The target is a DUF2127 domain-containing protein from Planctomycetia.

Target sequence: MTADRLLWWLMRLDACVVLCAAPCALLPFEWMSTVHRDWLGLGELPDAVITRYMARSLSLLYALHGAVVFTITVRWREYRSMVPVLAYLHTALGAGVFLADLNAGVPWWWAASEGPGVVAFGLVKLFLYRRASRTGTAVS

Starting minibinder: SRRLKRMLYIIIVTFLFESAFTFLLRGYLAEYNKGKGGNPEELEKSMFKKLFKAVSSIFSFARRLARALD

This is the structural model for those sequences.
Amino acid sequence: MTADRLLWWLMRLDACVVLCAAPCALLPFEWMSTVHRDWLGLGELPDAVITRYMARSLSLLYALHGAVVFTITVRWREYRSMVPVLAYLHTALGAGVFLADLNAGVPWWWAASEGPGVVAFGLVKLFLYRRASRTGTAVS
Amino acid sequence: SRRLKRMLYIIIVTFLFESAFTFLLRGYLAEYNKGKGGNPEELEKSMFKKLFKAVSSIFSFARRLARALD
Repeated sequence: MTADRLLWWLMRLDACVVLCAAPCALLPFEWMSTVHRDWLGLGELPDAVITRYMARSLSLLYALHGAVVFTITVRWREYRSMVPVLAYLHTALGAGVFLADLNAGVPWWWAASEGPGVVAFGLVKLFLYRRASRTGTAVS
Repeated sequence: SRRLKRMLYIIIVTFLFESAFTFLLRGYLAEYNKGKGGNPEELEKSMFKKLFKAVSSIFSFARRLARALD
């Protein structure tokens, strides 16, 4: 399996996971509050207009993110050059999320997996992109 | 190509909204759960102000980016 094909699969799987996870954010508010309180130990999720609005809006933004990544894999020849842009941006986002988790005092298993996981996937994408570009045949 | 420029534009704008909403929501929840004795209504009002400022800034940047890519 070439580096370009492996990168394509990684991007397609990333898109599918994000698209599948986005509907989960449409769960009843009580479920979201339970996860926030019981699993993250961060207290109750406030039942306020801002919380409901931003949580639902964020789920839609994640869905849009997944759709964009999926589109890149559908028209791969045209859009594969965008992979470094996405990887750099989301690696930075992952680092920021890690710092936010540390400041919020979330359980260590959550902090060590959420942000650093996004960073790791971003770095793997960059590595595969560079490897595919050095072969020349994958750029077309 | 025009399609590649459009995709770049979409990626950047989507990232800015995603990042802004992620960090504003996390900041709001962190402040709420600290129980710093603040009025919950004042905290919510402050967060709506921050959200408005963030959205306005993103729209302003998006217009500049669109001109730069044209």

All structures here are computed, so every effect on binding is a prediction rather than a measurement.

Round 1. If E18F, F21Y and F48Y are made in the binder, binding will probably be about the same. F18 spreads from target Y62 onto L58, L61 and L93, and Y21 hydrogen-bonds to target Y53. But Y48 loses target V49, and binder E44 loses its hydrogen bonds to the target backbone. Gains and losses may cancel; the starting design stays.

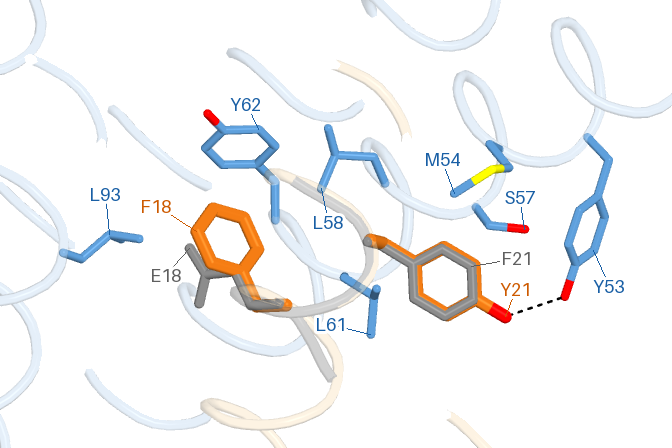
F21Y and E18F near target Y53, L61 and Y62, with old side chains gray, new ones orange and target residues blue. These views use one predicted model apiece and draw its polar contacts as dashes; the text counts only contacts that most of the models share.

Round 2. As I read the prediction, F15Y, F17Y, F23Y and E44V together are a large loss for binding. The variant cannot be placed reliably on the target, so there are no contacts to explain why. None of the mutations is kept.

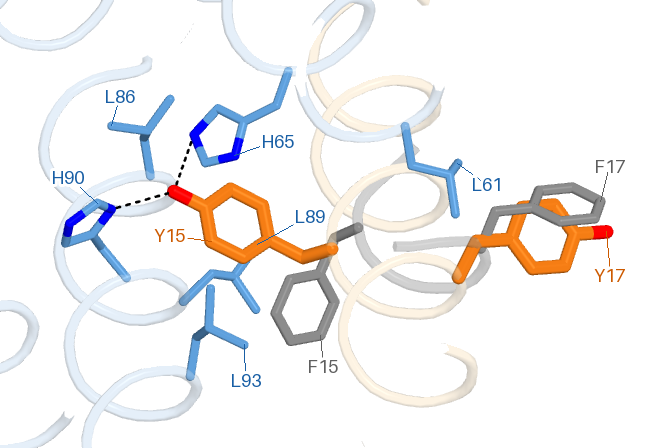
F15Y and F17Y with target L61, H65, L89 and H90.

Round 3. The predicted effect of F21Y, Y28R and E44W on binding, judged against the best design so far, is a steep reduction. Binder Y28 and E44 both originally lie against target I50, so that patch may be disturbed, but the new pose is too uncertain to tell. The set is dropped.

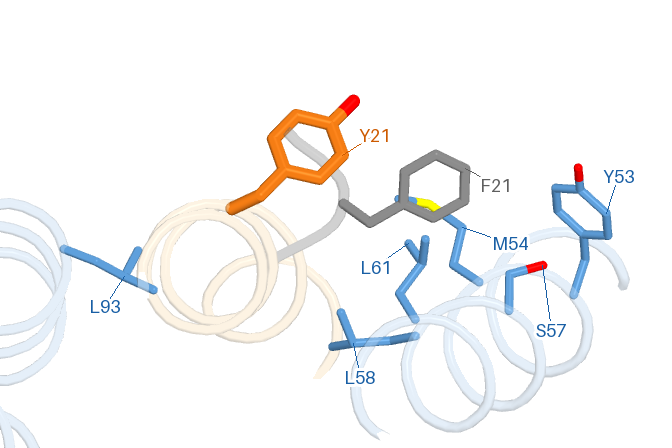
F21Y, with the variant laid onto the earlier design's pose, beside target Y53, M54, S57 and L61.

Round 4. With F15Y, T22W and E44P, modelled engagement of the target falls sharply. Y15 gains a hydrogen bond to target H90, but bulky W22 gives up the one to target Y62, and P44 lets go of target V49 and I50. Proline lacks a backbone NH and may distort the binder's second helix, which would explain why binder F48 also loses its contacts. The starting design stands.

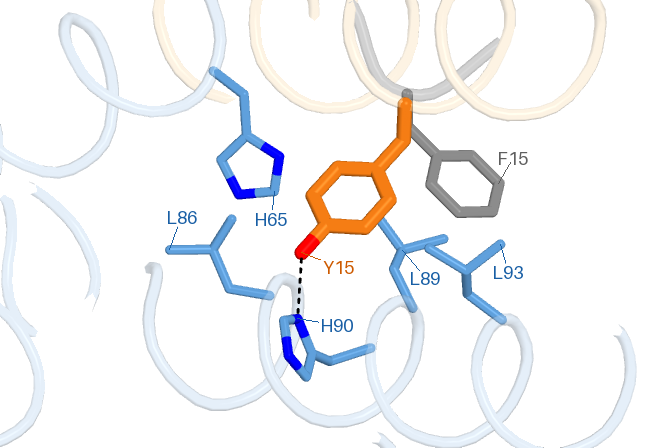
F15Y among target H65, L86, L89, H90 and L93.

Round 5. If R3E, L8Y and Y28V are made, binding will probably be compromised. E3 trades a salt bridge with target E78 for one with R75, while Y8 meets the same target M82 and V85 as leucine. The shorter V28 keeps target I50 but loses P46, a plausible cost of removing the ring. Nothing carries forward.

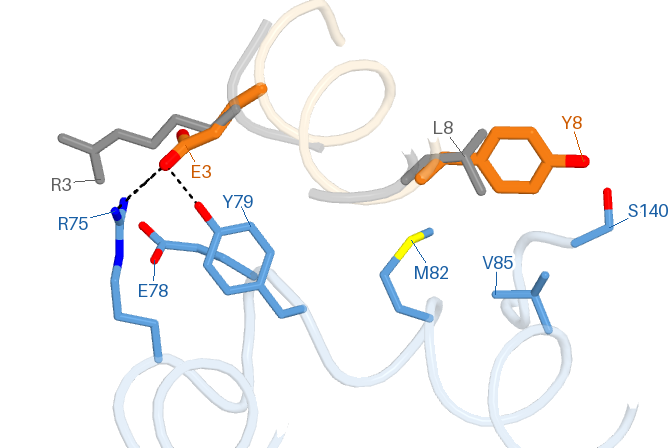
R3E and L8Y near target R75, E78, M82 and V85.

Round 6. The way I see it, L8P, F17H and N33K add up to a heavy predicted loss for binding. P8 loses target V85, H17 still meets target L61, and K33 forfeits a hydrogen bond to the backbone of target L42. The salt bridge from binder R3 also goes, perhaps because proline bends the main binding helix. The variant is set aside.

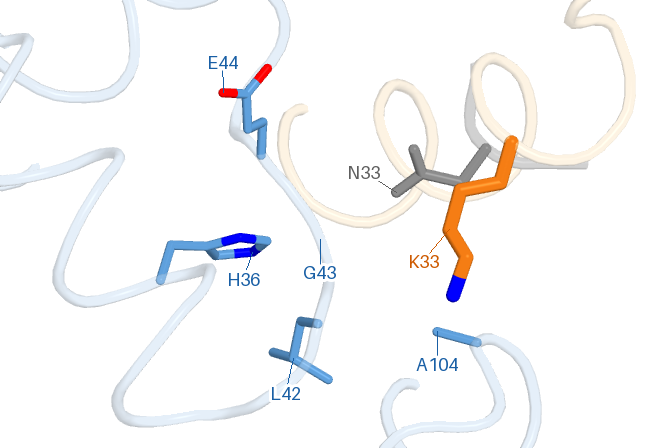
N33K near target L42, G43, E44 and A104.

Round 7. The computed effect of F15Y, T22A, L25F and A30G on binding is an improvement. Y15 hydrogen-bonds to target H65 and H90 while lying against L86, L89 and L93; tyrosine seems suited to a site that mixes histidines with leucines. F25 extends from target M54 to T51 and A55. A22 gives up the hydrogen bond to target Y62, and G30 only grazes target A104. The credit cannot be divided, and all four enter the best design so far.

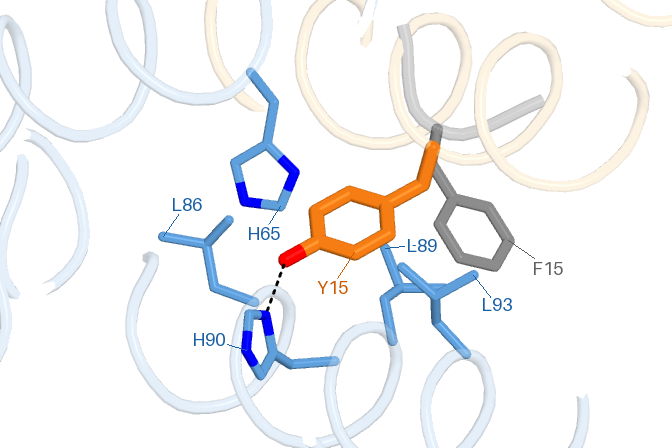
F15Y with target histidines H65 and H90 and leucines L86, L89 and L93.

Round 8. With Y15F, F23Y and Y32V, predicted engagement of the target wanes. Lacking the hydroxyl, F15 loses its bonds to the target histidines and keeps only target L89. Y23 shifts from target L93, G96 and V97 to A100, while V32 retains target P46. The changes at either 15 or 23 could account for the decline, and the round 7 design stays.

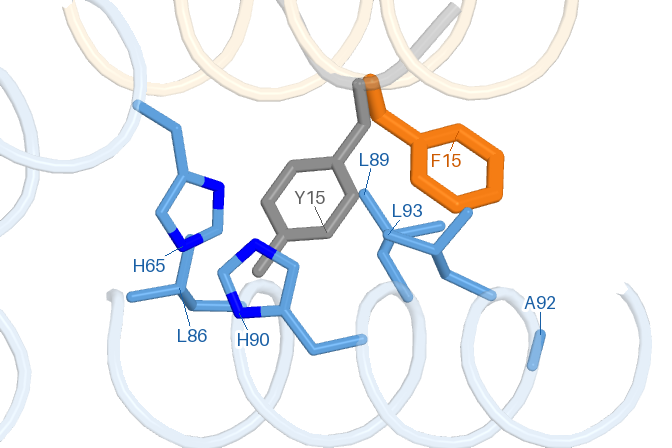
Y15F near target H65, L89 and H90.

Round 9. If R6E, F17Y and F48L are made, binding will probably be improved. E6 has no lasting contact with the target, Y17 rests on target L61 just as phenylalanine does, and L48 keeps target I50 but loses V49. Binder M47 moves from target I50 to M54. These contacts do not readily explain the gain. All three mutations carry forward.

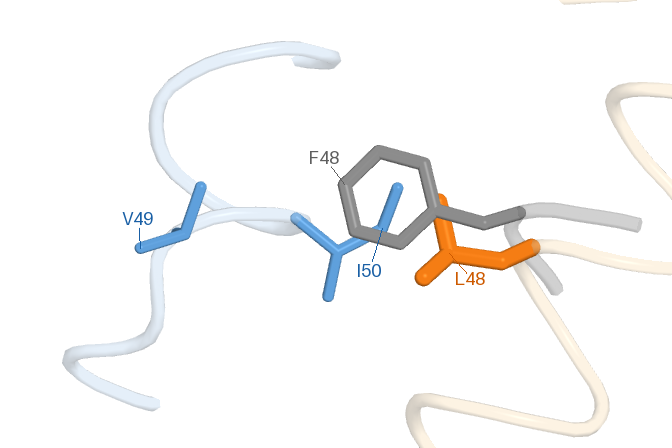
F48L beside target V49 and I50.

Round 10. On my reading of the model, I12L, A22T and E44D are a loss for binding. L12 sits more firmly on target L89 and D44 keeps target I50, but T22 only brushes target L58 and Y62, without its original hydrogen bond. Binder Y28 loses its hydrogen bond to target T51, so the cost may be indirect. The set is dropped.

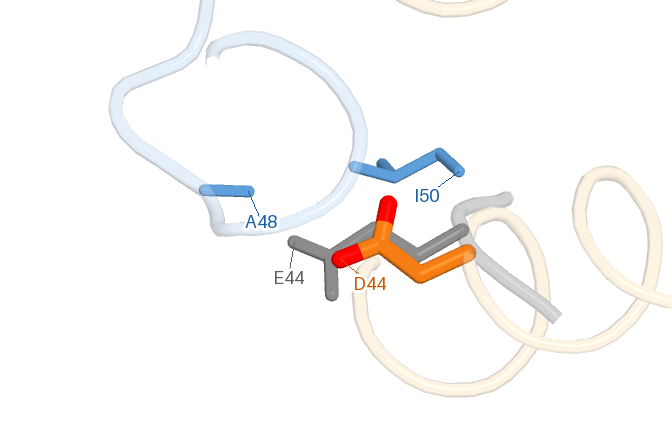
E44D in the binder, beside target A48 and I50.

Round 11. The expected effect of L4K, F23I and L29V on binding, judged against the best design so far, is an improvement. Each new side chain touches less: K4 only skims target Y79 and M82, I23 keeps just target G96, and V29 just target L45. Elsewhere, binder M7, F25 and K34 gain target T71, L45 and A104, respectively, so the helix may settle better as a whole. The three mutations are kept.

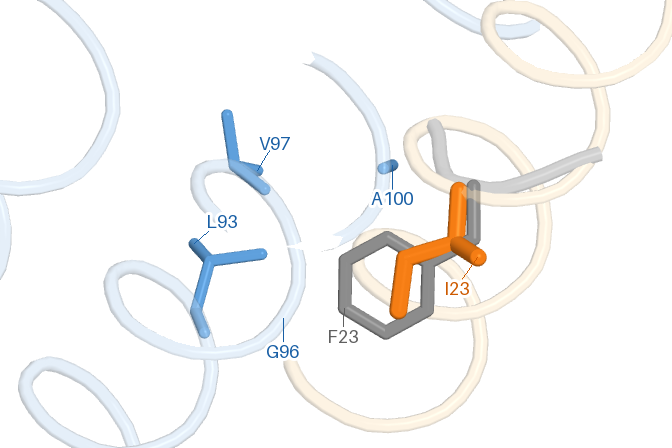
F23I facing target L93, G96, V97 and A100.

Round 12. With E18D, Y28F and K34E, computed engagement of the target weakens. The shorter D18 still hydrogen-bonds to target H65 but no longer lies against Y62 or L93. F28 has no hydroxyl for target T51, and E34 loses the hydrogen bond to the backbone of target N103. Any of these could contribute, and none is kept.

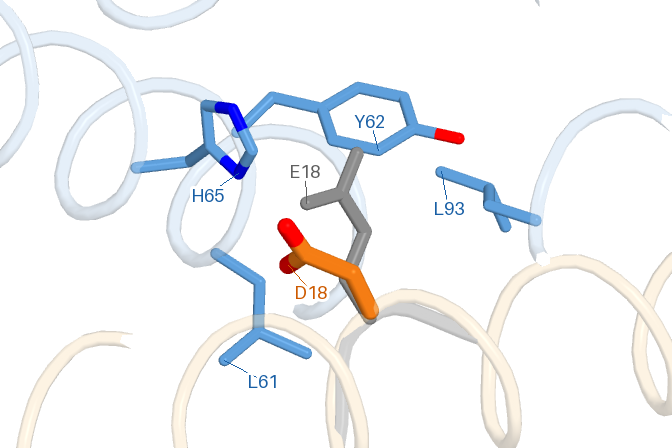
E18D near target Y62, H65 and L93.

Round 13. If E18Y, G30M and L48I are made, binding will probably be severely compromised. Y18 adds target L58 and L61, M30 reaches target L42, A104 and V106, and I48 rests on target I50. Yet target H65 loses its hydrogen bonds from binder positions 15 and 18. The added hydrophobic contact apparently cannot replace those polar partners, and the round 11 design stays.

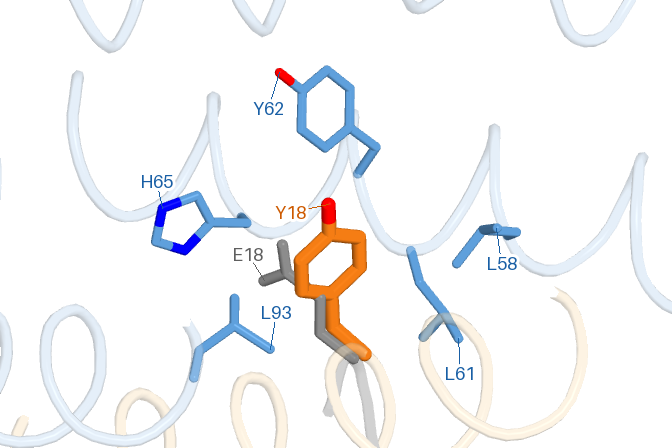
E18Y among target L58, L61, Y62, H65 and L93.

Round 14. As I see it, I11H, E18R and F21S are a large predicted loss for binding. H11 puts a polar ring among target V68, V69, I72 and L86. Little S21 touches target L58 in place of Y53, S57 and L61. R18 keeps a hydrogen bond to target H65, but binder Y15 loses its own. Poorer hydrophobic packing is a likely contributor, and the variant is discarded.

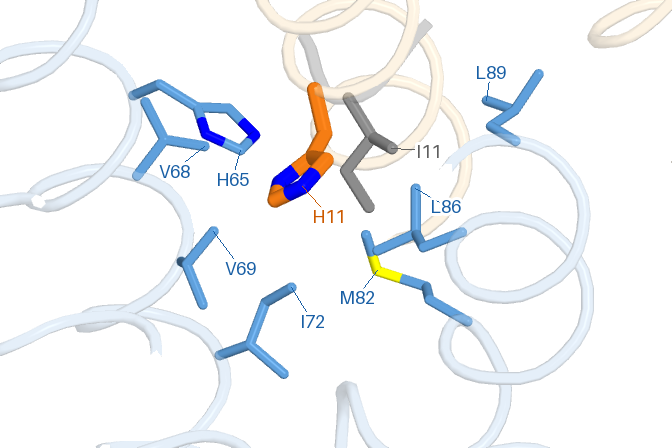
I11H among target V68, V69, I72, M82 and L86.

Round 15. The modelled effect of M7R, F21Y and I23A on binding is a sharp reduction. R7 leaves target T71 and I72 and forms a salt bridge with E78, while binder R3 loses that same partner. This looks like packing surrendered for no net gain in charge pairing. Y21 again hydrogen-bonds to target Y53, and A23 scarcely reaches target A100. Nothing is adopted.

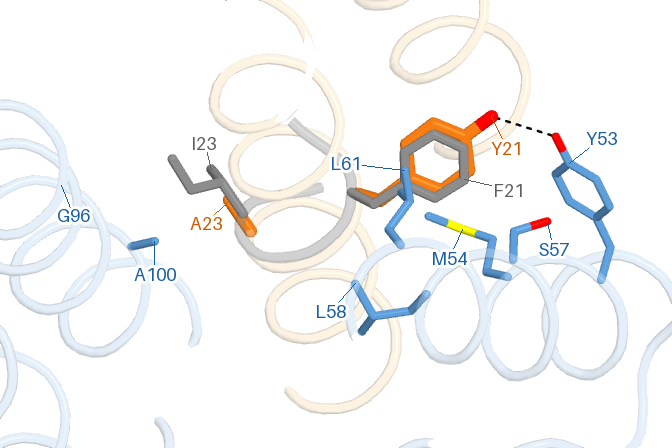
F21Y and I23A near target Y53, S57, G96 and A100.

Round 16. With R3K, L8H and T14Y, predicted engagement of the target drops steeply. K3 keeps the positive charge but not the salt bridge to target E78, and H8 sets a polar ring against nonpolar target M82 and V85. Y14 hydrogen-bonds to the backbone of target L61, but its bulk may shift the helix, since binder M7 loses target T71 and I72. The set is rejected.

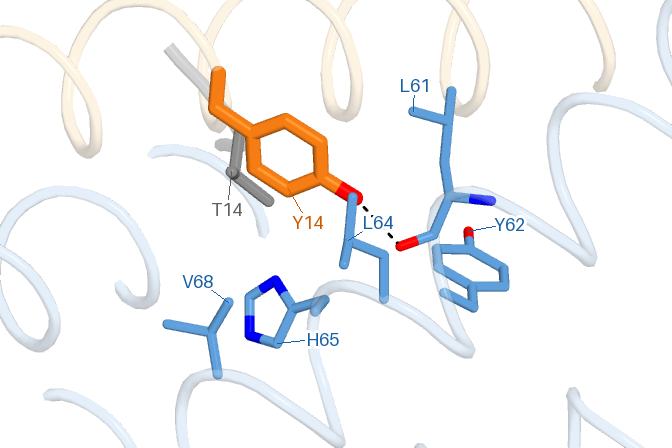
T14Y beside target L61, L64 and H65.

Round 17. If A22F, F25N and Y32I are made, binding will probably be weakened. F22 settles against target L58 and V97, and I32 keeps target P46. N25, however, retains only M54 of the broad target patch that phenylalanine covers, which includes L45, T51, A55 and L58. A small polar amide seems a poor match for that surface. The best design so far is unchanged.

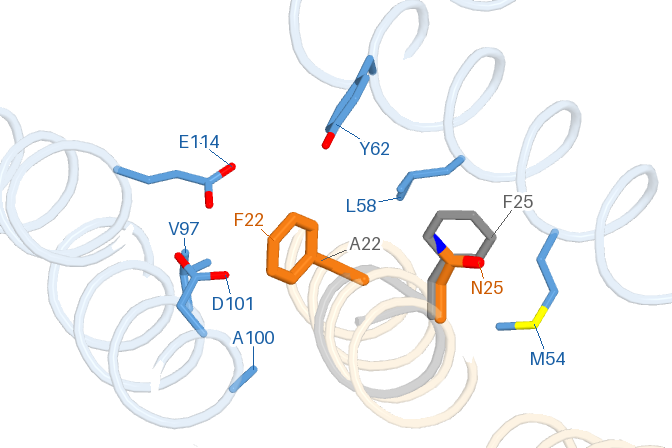
F25N and A22F near target M54, L58 and V97.

Round 18. I read M7L, Y15F and A22E as a predicted loss for binding. L7 trades target T71 for M82, and F15 again gives up the hydrogen bonds to target H65 and H90. E22 bonds to target Y62 but brings its negative charge close to target E114. Lost bonds and repulsion may both count, and the mutations are dropped.

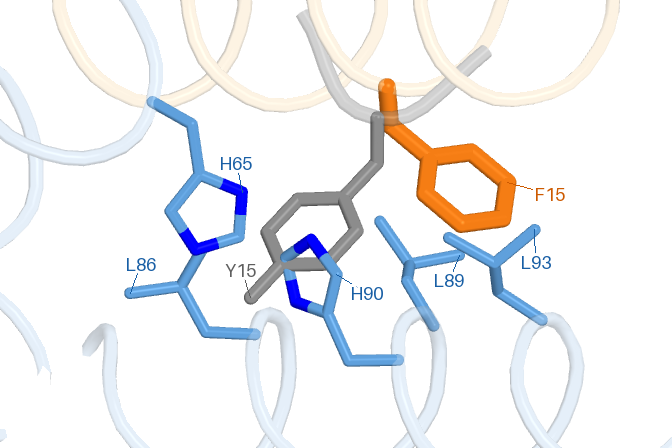
Y15F with target H65, L89, H90 and L93.

Round 19. The predicted effect of M7R, A22L, Y28M and K34R on binding, judged against the best design so far, is a large reduction. R7 again abandons target T71 and I72 and takes over E78 from binder R3, suggesting the same problem as in round 15. M28 loses target P46, I50 and the hydrogen bond to T51. L22 meets target L58 and V97, and R34 preserves the backbone bond to target N103. None is kept.

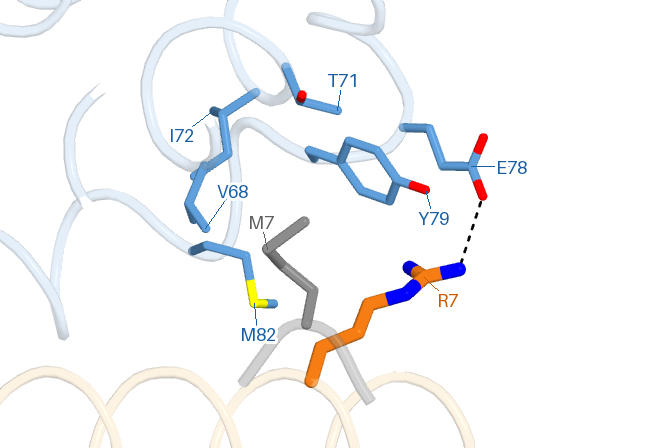
M7R near target T71, I72, E78 and Y79.

The best design overall is the one from round 11, carrying L4K, R6E, F15Y, F17Y, T22A, F23I, L25F, L29V, A30G and F48L. It is predicted to bind far better than the start, and its interface is modelled with confidence.

Final sequence: SRRKKEMLYIIIVTYLYESAFAILFRGYVGEYNKGKGGNPEELEKSMLKKLFKAVSSIFSFARRLARALD

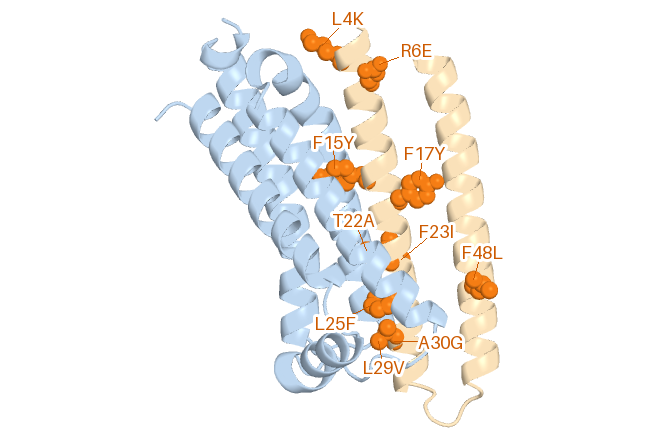
The whole final complex, with the target pale blue, the binder pale orange and side chains that differ from the start as orange spheres.

Because mutations always come in groups, preferences at single positions are inferences. The predictions favor a long, largely hydrophobic first helix with a few well-placed polar groups. At its center, they favor tyrosine at binder position 15, bonding to target H65 and H90, and glutamate at 18, also bonding to H65. To one side, nonpolar binder M7, L8 and I11 cover the target surface around I72, M82 and V85. To the other, aromatic binder F21, F25 and Y28 cover target Y53, M54 and I50, with the Y28 hydroxyl reaching target T51. Binder R3 pairs with target E78, and binder R26 with target D101 and E114. The second helix adds support through binder E44, M47 and L51.

Larger side chains are not automatically better: the favored binder has alanine at 22, isoleucine at 23, valine at 29 and glycine at 30. The predictions disfavor sets that put proline in either helix, place charged or polar residues at 7, 8 or 11, or remove the rings at 21, 25 or 28. They also disfavor those that cost Y15 its hydrogen bonds to the target histidines, even when new contacts appear elsewhere.